The starting design is a 71-residue minibinder that lays two helices against a mostly helical face of its target, the plasmid stabilization protein ParE from Tistrella. Every structure and binding outcome here is computed by a model; none has been measured.

Target: MISRVDDVADTPEVLWTRRAREDVRDIYRWTFTHFGRRQADLWAEALTRATDIIRRQPDIGARAPFPPGYRRFPLHSHVIYYRRLPAGSQIVRILHGSRDAGQHLGGPPSEEA

Starting design: MSRYSSFLVKLLLELVDEYIEAWKRRKRRAVSEEERRRAERFRREIIEMALDWYRKTGNEKFRRKALEAAQ

This is the structural model for those sequences.
């Protein structure tokens, strides 16, 4: 049990897994290639706003019903999957909304993929 | 003040570098007037892109890369 729920000494952080950074790179480059720089920059601005929201309000994202332990925050056609850590929030993946998060986060349905 | 995360800024800087190198290849390969004009338009697009990201982020490396492309 965390006995310091009232501790306001720490500033919330947003951390990025290596895979999440790769997701950003891949999505930005793909968007740039297929829709141009303007659309890619709009996506990057949206990512930045979403990240700042998560930083300020770590519980804002809906709990992912699957896989357990993650929260979801929408980002255009993608979804940011993140989890709470003692130091703040960790963005674990950014996946297109049509993709099965279980396969990409190790979640429970075994797969047909 | 830049709102972009540091690794996103790094990605954008890497993209500018990649485009500068692509422009240098196109410039070296250009033999026709049409090819030279396309290379020059590409160069101008790189400069505009880097300056736009400079304005958005305040990161001086973008301004420096725009100057590199202008050389």
């Amino acid at each position: 049990m965390i006995s310091r729920v009232d501790d306001v000494a720490d500033t919330p952080e947003v951390l990025w897994t290596r895979r999440a950074r790769e997701d950003v790179r891949d999505i930005y480059r793909w968007t740039f290639t297929h829709f141009g720089r303007r659309q890619a920059d709009l996506w990057a601005e949206a990512l930045t706003r979403a990240t700042d929201i998560i930083r300020r309000q770590p519980d804002i994202g809906a709990r992912a019903p699957f896989p357990p332990g993650y929260r979801r925050f929408p980002l255009h056609s993608h979804v940011i999957y993140y989890r709470r850590l003692p130091a703040g929030s960790q963005i674990v993946r950014i996946l297109h909304g049509s993709r099965d998060a279980g396969q990409h986060l190790g979640g429970p349905p075994s797969e047909e993929a | 003040m830049s709102r972009y995360s540091s690794f996103l800024v790094k990605l954008l800087l890497e993209l500018v570098d990649e485009y500068i190198e692509a422009w240098k290849r196109r410039k070296r390969r250009a033999v026709s007037e049409e090819e030279r004009r396309r290379a020059e338009r590409f160069r101008r697009e790189i400069i505009e892109m880097a300056l736009d990201w400079y304005r958005k982020t305040g990161n001086e490396k973008f301004r420096r890369k725009a100057l590199e492309a202008a050389q």

On the binder's first helix, Phe7, Leu11, Leu12, Leu15 and Tyr19 cover the target from Trp16 to Phe32, while Glu14 and Glu18 form salt bridges with target Arg25 and Arg29. On the second, Met49, Asp52, Trp53 and Lys56 meet the target between Tyr28 and Glu45. Each step swaps binder residues in the working design, the best so far, and is compared with it.

What happens when the first helix takes Phe7Tyr and Leu15Ile?

Prediction: The variant comes out far behind. Phe7 rests against target Trp16, Arg21 and Val24, and Leu15 against Tyr28 and Arg29, but the variant has no reliable placement. The added hydroxyl or the branching near the backbone may fit poorly; either swap could be responsible.

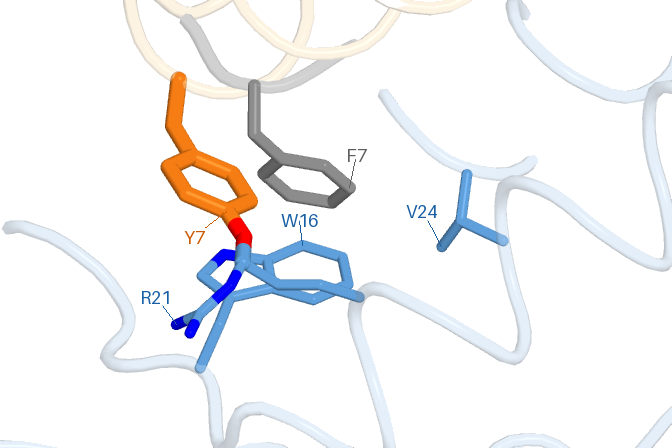
Phe7Tyr beside target Trp16, Arg21 and Val24, with the old side chain gray, the new one orange and target residues blue. Throughout, dashed lines are the polar contacts of just the one model drawn; the description keeps to bonds found in a majority of the models.

How do Tyr4Phe, in the opening loop, and Leu11Arg, in the first helix, fare?

Prediction: They fall far behind, and the model cannot settle on a binding position. Tyr4, which lies against target Glu45 and Thr48, loses its hydroxyl. Leu11 touches target Arg25 and Tyr28, so an arginine there may meet repulsion, though neither swap is tested alone.

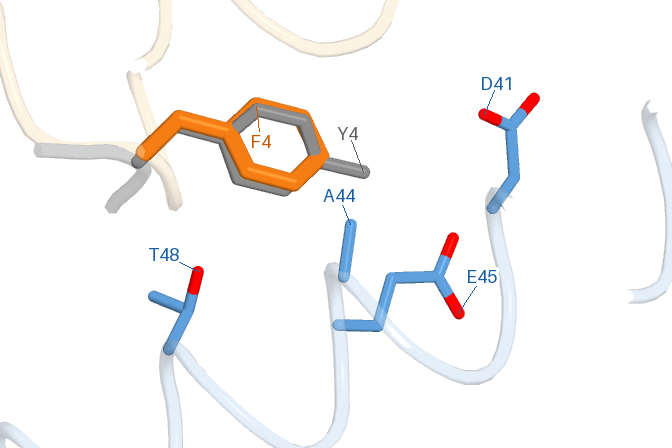
Tyr4Phe, overlaid on the earlier pose, with target Asp41, Ala44, Glu45 and Thr48.

What does Phe7Ile do by itself?

Prediction: It comes out ahead and enters the working design. Ile7 keeps target Trp16 and Arg21 but lets go of Val24. Binder Leu11 moves from target Arg25 to Arg21, while binder Arg3 gains a salt bridge and Tyr4 a hydrogen bond to target Glu45. A smaller side chain seems to let this end seat better.

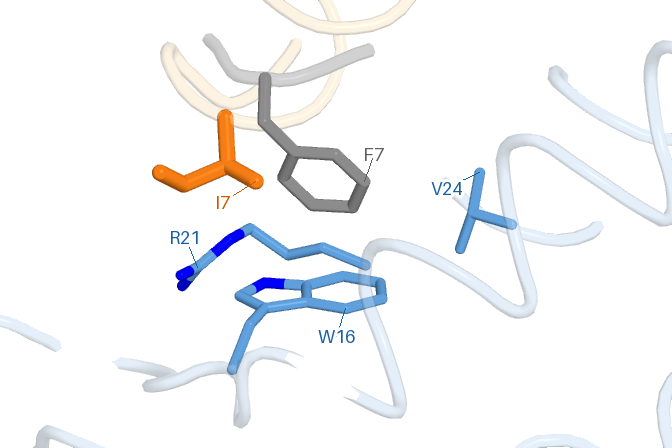
Phe7Ile with target Trp16, Arg21 and Val24.

What follows from Arg3Lys in the loop and Glu45Gln in the second helix?

Prediction: This pair lands behind. Lys3 only grazes target Thr48, giving up the bridge to target Glu45. Binder Gln45 still touches target Phe32 but cannot form a salt bridge with Arg37, which pairs with binder Glu48 instead. Whether these changes cause the decline is uncertain.

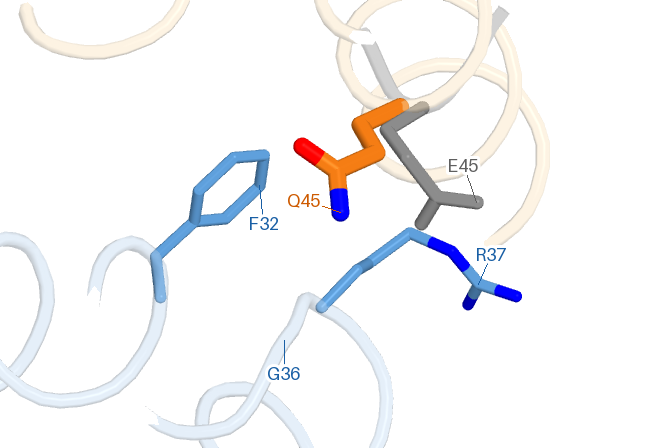
Binder Glu45Gln with target Phe32, Gly36 and Arg37.

Where does Glu14Trp, in the first helix, leave the design?

Prediction: Far behind, with no dependable pose. The swap replaces the acid that pairs with target Arg25 with a bulky, neutral ring. The lost charge pairing probably matters, and crowding may add to the cost.

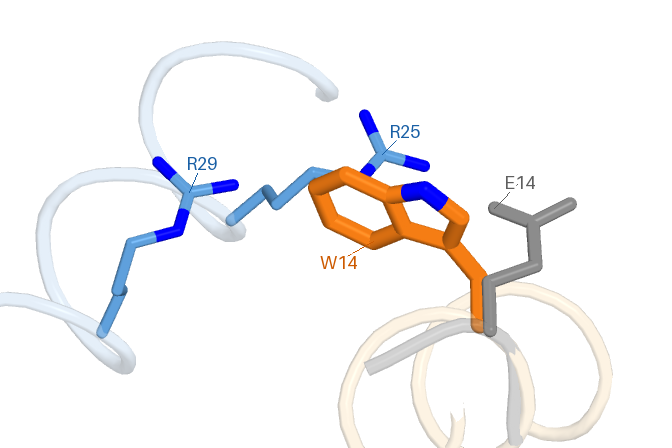
Glu14Trp, overlaid on the earlier pose, with target Arg25 and Arg29.

How does the second helix respond to Glu45Pro and Lys56Tyr?

Prediction: The design drops far behind, and its position becomes uncertain. Binder Glu45 touches target Phe32 and bridges to Arg37, while Lys56 bridges to target Glu45. Both charges go, and proline tends to break helices, so several causes are plausible.

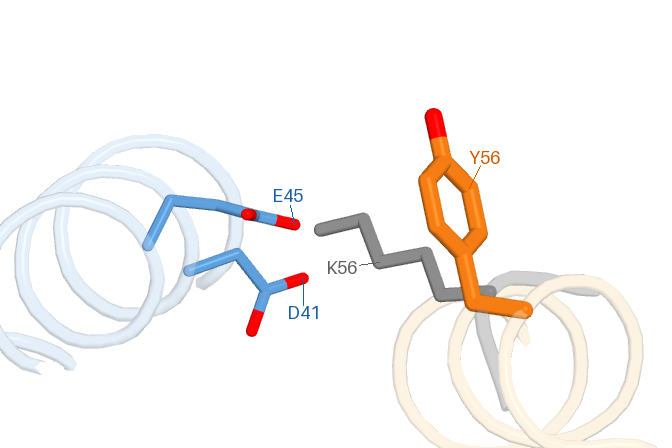
Lys56Tyr, overlaid on the earlier pose, with target Asp41 and Glu45.

What comes of Ile7Thr and Tyr19Phe, at opposite ends of the first helix?

Prediction: Together they come out far ahead, and both are carried forward. Thr7 still meets target Trp16 and Arg21, and Phe19 still meets Arg29 and Phe32. Binder Trp53 gains a hydrogen bond to target Tyr28. Such similar contacts hardly explain so large a gain, and neither swap can claim it alone.

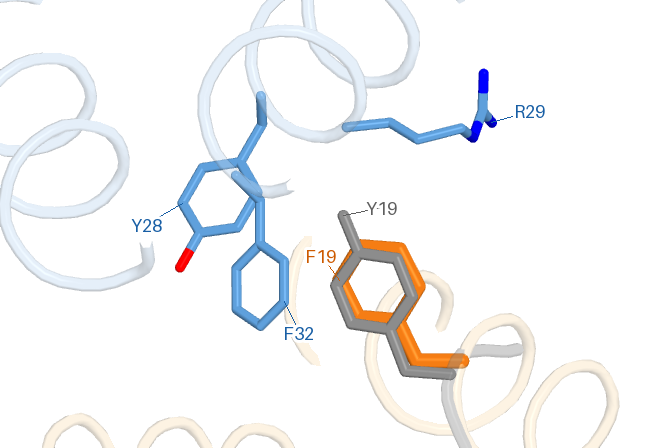
Tyr19Phe with target Tyr28, Arg29 and Phe32.

What is the effect of Asp52Glu in the second helix?

Prediction: The result is about level, so Asp52 stays. That residue bridges to target Arg37 but also sits near the like-charged Asp41. The longer Glu52 only brushes both, perhaps shedding attraction and repulsion together. Binder Trp53 loses its hydrogen bond to target Tyr28 at no evident cost.

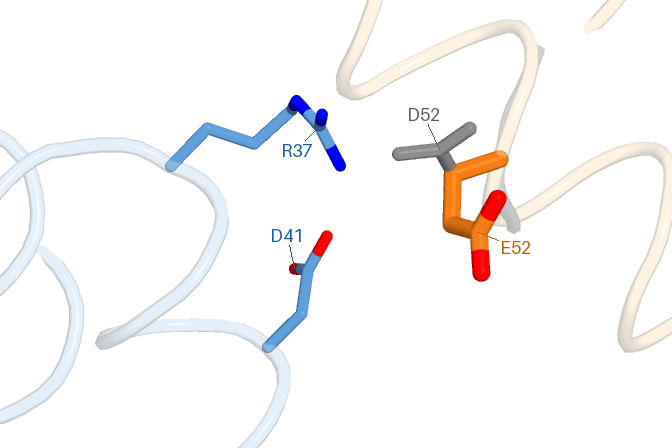
Asp52Glu with target Arg37 and Asp41.

How do Leu12Tyr and Glu14Ile play out in the first helix?

Prediction: They come out far behind. The binder shifts: position 12 leaves target Tyr28 to hydrogen-bond with Asp41 and touch Ala44, and position 14 trades its Arg25 bridge for contact with Trp16 and Arg21. Binder Thr7 reaches target Thr48 and Asp52, while Tyr4 loses Glu45 and Thr48. The new contacts apparently cannot replace the original arrangement.

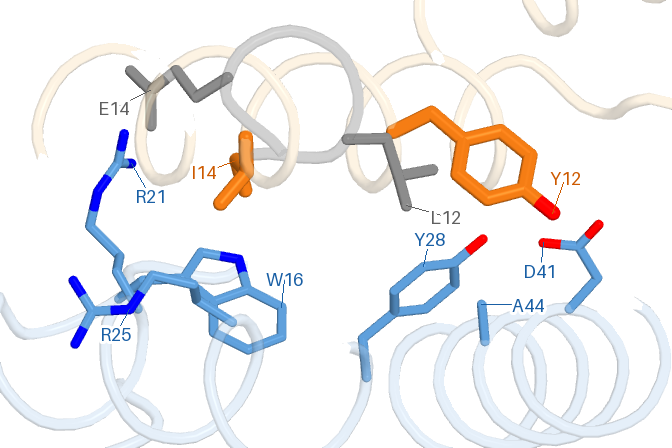
Leu12Tyr and Glu14Ile with target Trp16, Arg21, Arg25, Tyr28, Asp41 and Ala44.

What does Arg3Thr do in the opening loop?

Prediction: It roughly ties with the working design, which keeps Arg3. Threonine gives up the bridge to target Glu45 and barely reaches Thr48. That bridge therefore looks dispensable, and its loss alone is unlikely to explain the earlier result involving Arg3Lys.

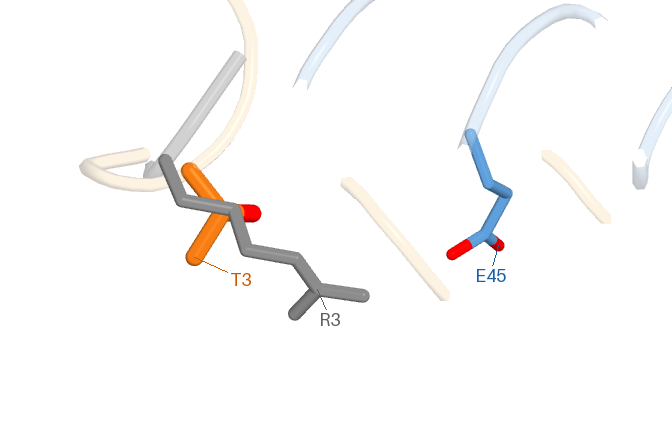
Arg3Thr with target Glu45.

What about Ser5Arg in the loop with Leu11Gln in the first helix?

Prediction: The variant trails far behind and finds no convincing pose. Ser5 only skims target Glu13, whereas Leu11 lies against Arg21 and Val24. Polar glutamine may suit that nonpolar contact poorly, echoing Leu11Arg, but the added arginine could also contribute.

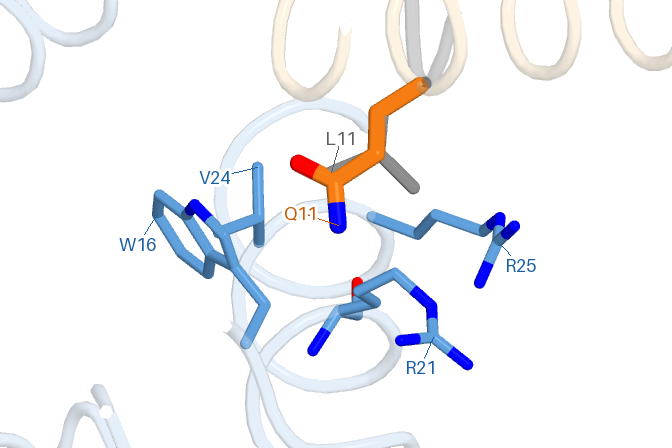
Leu11Gln, overlaid on the earlier pose, with target Trp16, Arg21, Val24 and Arg25.

How does the design fare with Leu11Val and Asp52Thr, one in each helix?

Prediction: It moves ahead, and both swaps are kept. Val11 retains target Val24 and exchanges Arg21 for Arg25. Thr52 loses the bridge to target Arg37 along with the unfavorable charge near Asp41. Binder Leu8 now reaches target Ala44, while Trp53 loses its hydrogen bond to Tyr28. Closer seating or reduced repulsion may help; their shares are unknown.

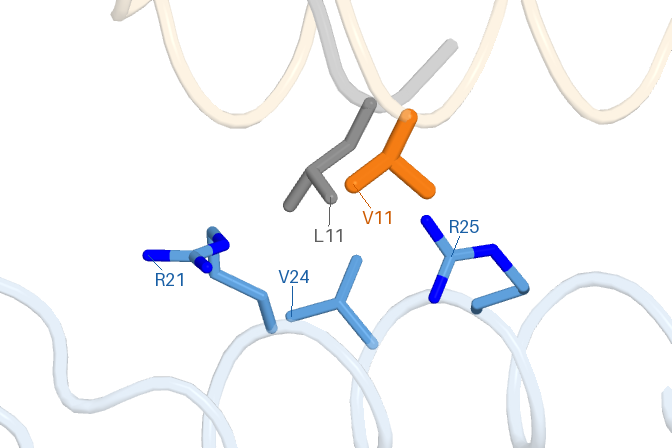
Leu11Val with target Arg21, Val24 and Arg25.

What happens with Glu45Ser and Glu48Ala in the second helix?

Prediction: They come out about even and are not adopted. Binder Ser45 touches target Phe32 instead of bridging to Arg37, and Ala48 touches Arg37 as the glutamate did. These acids seem optional here, so lost charge is a weak explanation for the earlier results at position 45.

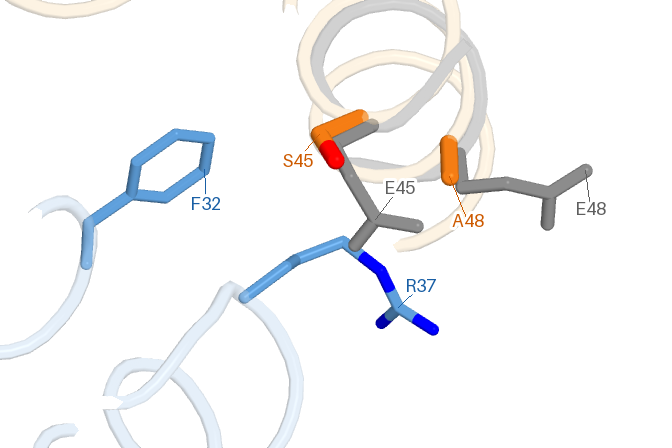
Binder Glu45Ser and Glu48Ala with target Phe32 and Arg37.

Where does Leu12Glu, in the first helix, place the design?

Prediction: This swap puts it far behind. Leu12 lies against target Tyr28, but Glu12 finds no lasting partner. Binder Arg3 and Tyr4 lose target Glu45, while Leu8 picks up Trp16 and Leu47, and Val11 picks up Arg21. A charged group seems a poor substitute for leucine against the aromatic ring.

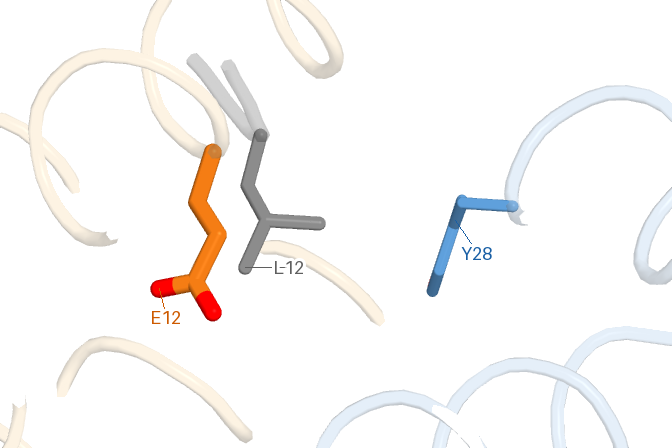
Leu12Glu with target Tyr28.

How does the first helix take Leu15Trp and Phe19Trp?

Prediction: The pair ends up far behind, without a trustworthy placement. Leu15 fits among target Arg25, Tyr28 and Arg29, and Phe19 against Arg29 and Phe32. The larger rings may overfill this stretch, though either could be the cause.

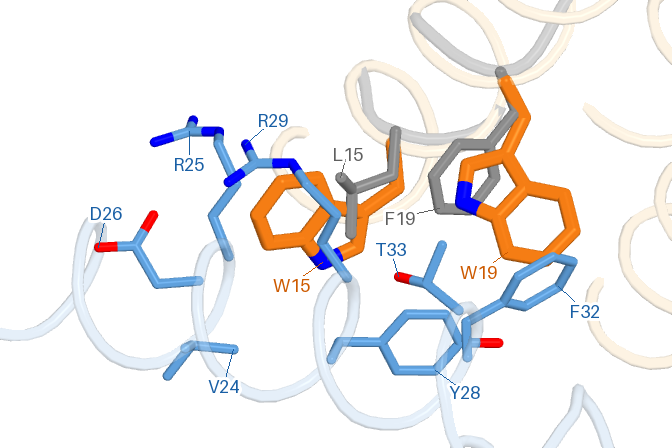
Leu15Trp and Phe19Trp, overlaid on the earlier pose, with target Val24, Arg25, Asp26, Tyr28, Arg29, Phe32 and Thr33.

What results from Ser5His in the loop and Phe19Asp in the first helix?

Prediction: These swaps come out far behind. Where Ser5 hardly reaches the target, His5 touches Trp16 and hydrogen-bonds to the Val14 backbone. Asp19 bridges to target Arg29 but abandons Phe32. Binder Phe42 also loses target Phe32, and binder Arg3 and Glu45 lose their bridges. Uncovering Phe32 may outweigh the new polar contacts.

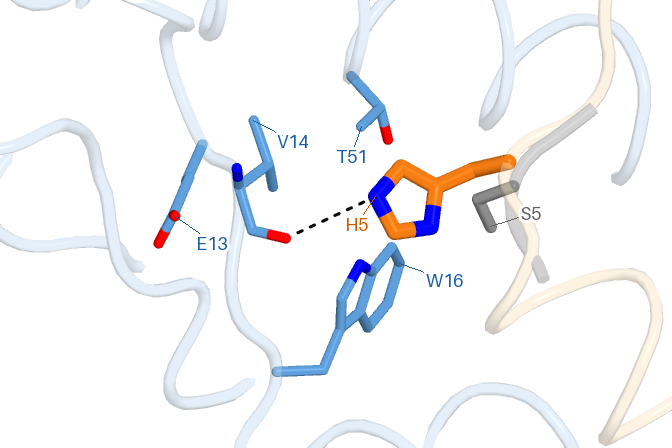
Ser5His with target Glu13, Val14, Trp16 and Thr51.

What do Leu12Met and Glu14Lys do in the first helix?

Prediction: They leave the design behind in the prediction. Met12 keeps leucine's contact with target Tyr28, but Lys14 sets a positive charge beside Arg25, where glutamate formed a bridge. Binder Leu8 loses target Ala44, and Trp53 no longer rests against Asp41. Charge reversal is a plausible cause, though methionine may contribute.

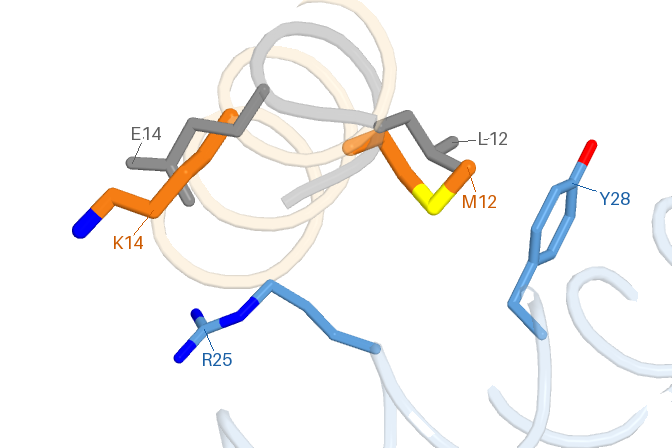
Glu14Lys and Leu12Met with target Arg25 and Tyr28.

The best design overall carries Phe7Thr, Leu11Val, Tyr19Phe and Asp52Thr. It comes out far ahead of the start in the prediction, with a confidently modelled interface.

Final design: MSRYSSTLVKVLLELVDEFIEAWKRRKRRAVSEEERRRAERFRREIIEMALTWYRKTGNEKFRRKALEAAQ

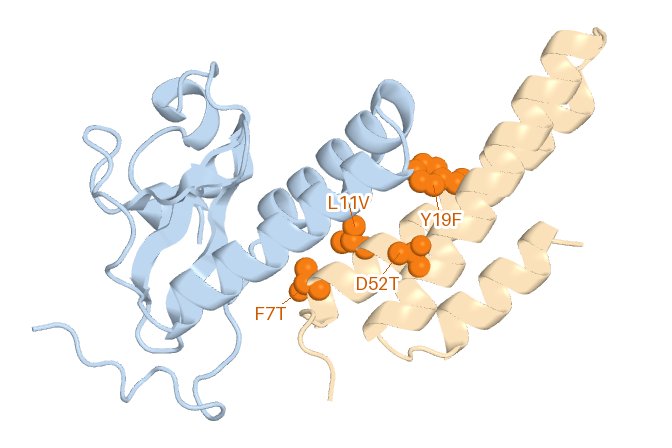
The final complex, with the target pale blue, the binder pale orange and side chains that differ from the start as orange spheres.

For this target, the predictions favor a first helix with compact side chains near target Trp16, Arg21 and Val24: threonine at binder position 7 and valine at 11. Further along, they favor Leu12 and Leu15 against target Tyr28, Phe19 against Phe32, and Glu14 paired with Arg25. The evidence for positions 15 and 19 comes only from paired swaps.

Binder Glu18 bridges to target Arg29, Met49 covers Tyr28, Phe32 and Arg37, and Trp53 hydrogen-bonds to Asp41, though none is varied. Tyr4 and Lys56 hold target Glu45, while the charges at binder positions 3, 45, 48 and 52 appear optional. The predictions argue against removing the acid at 14 or placing one at 12. More tentatively, they disfavor long polar side chains at 11, tryptophan at 15 or 19, aspartate at 19 and proline within the second helix.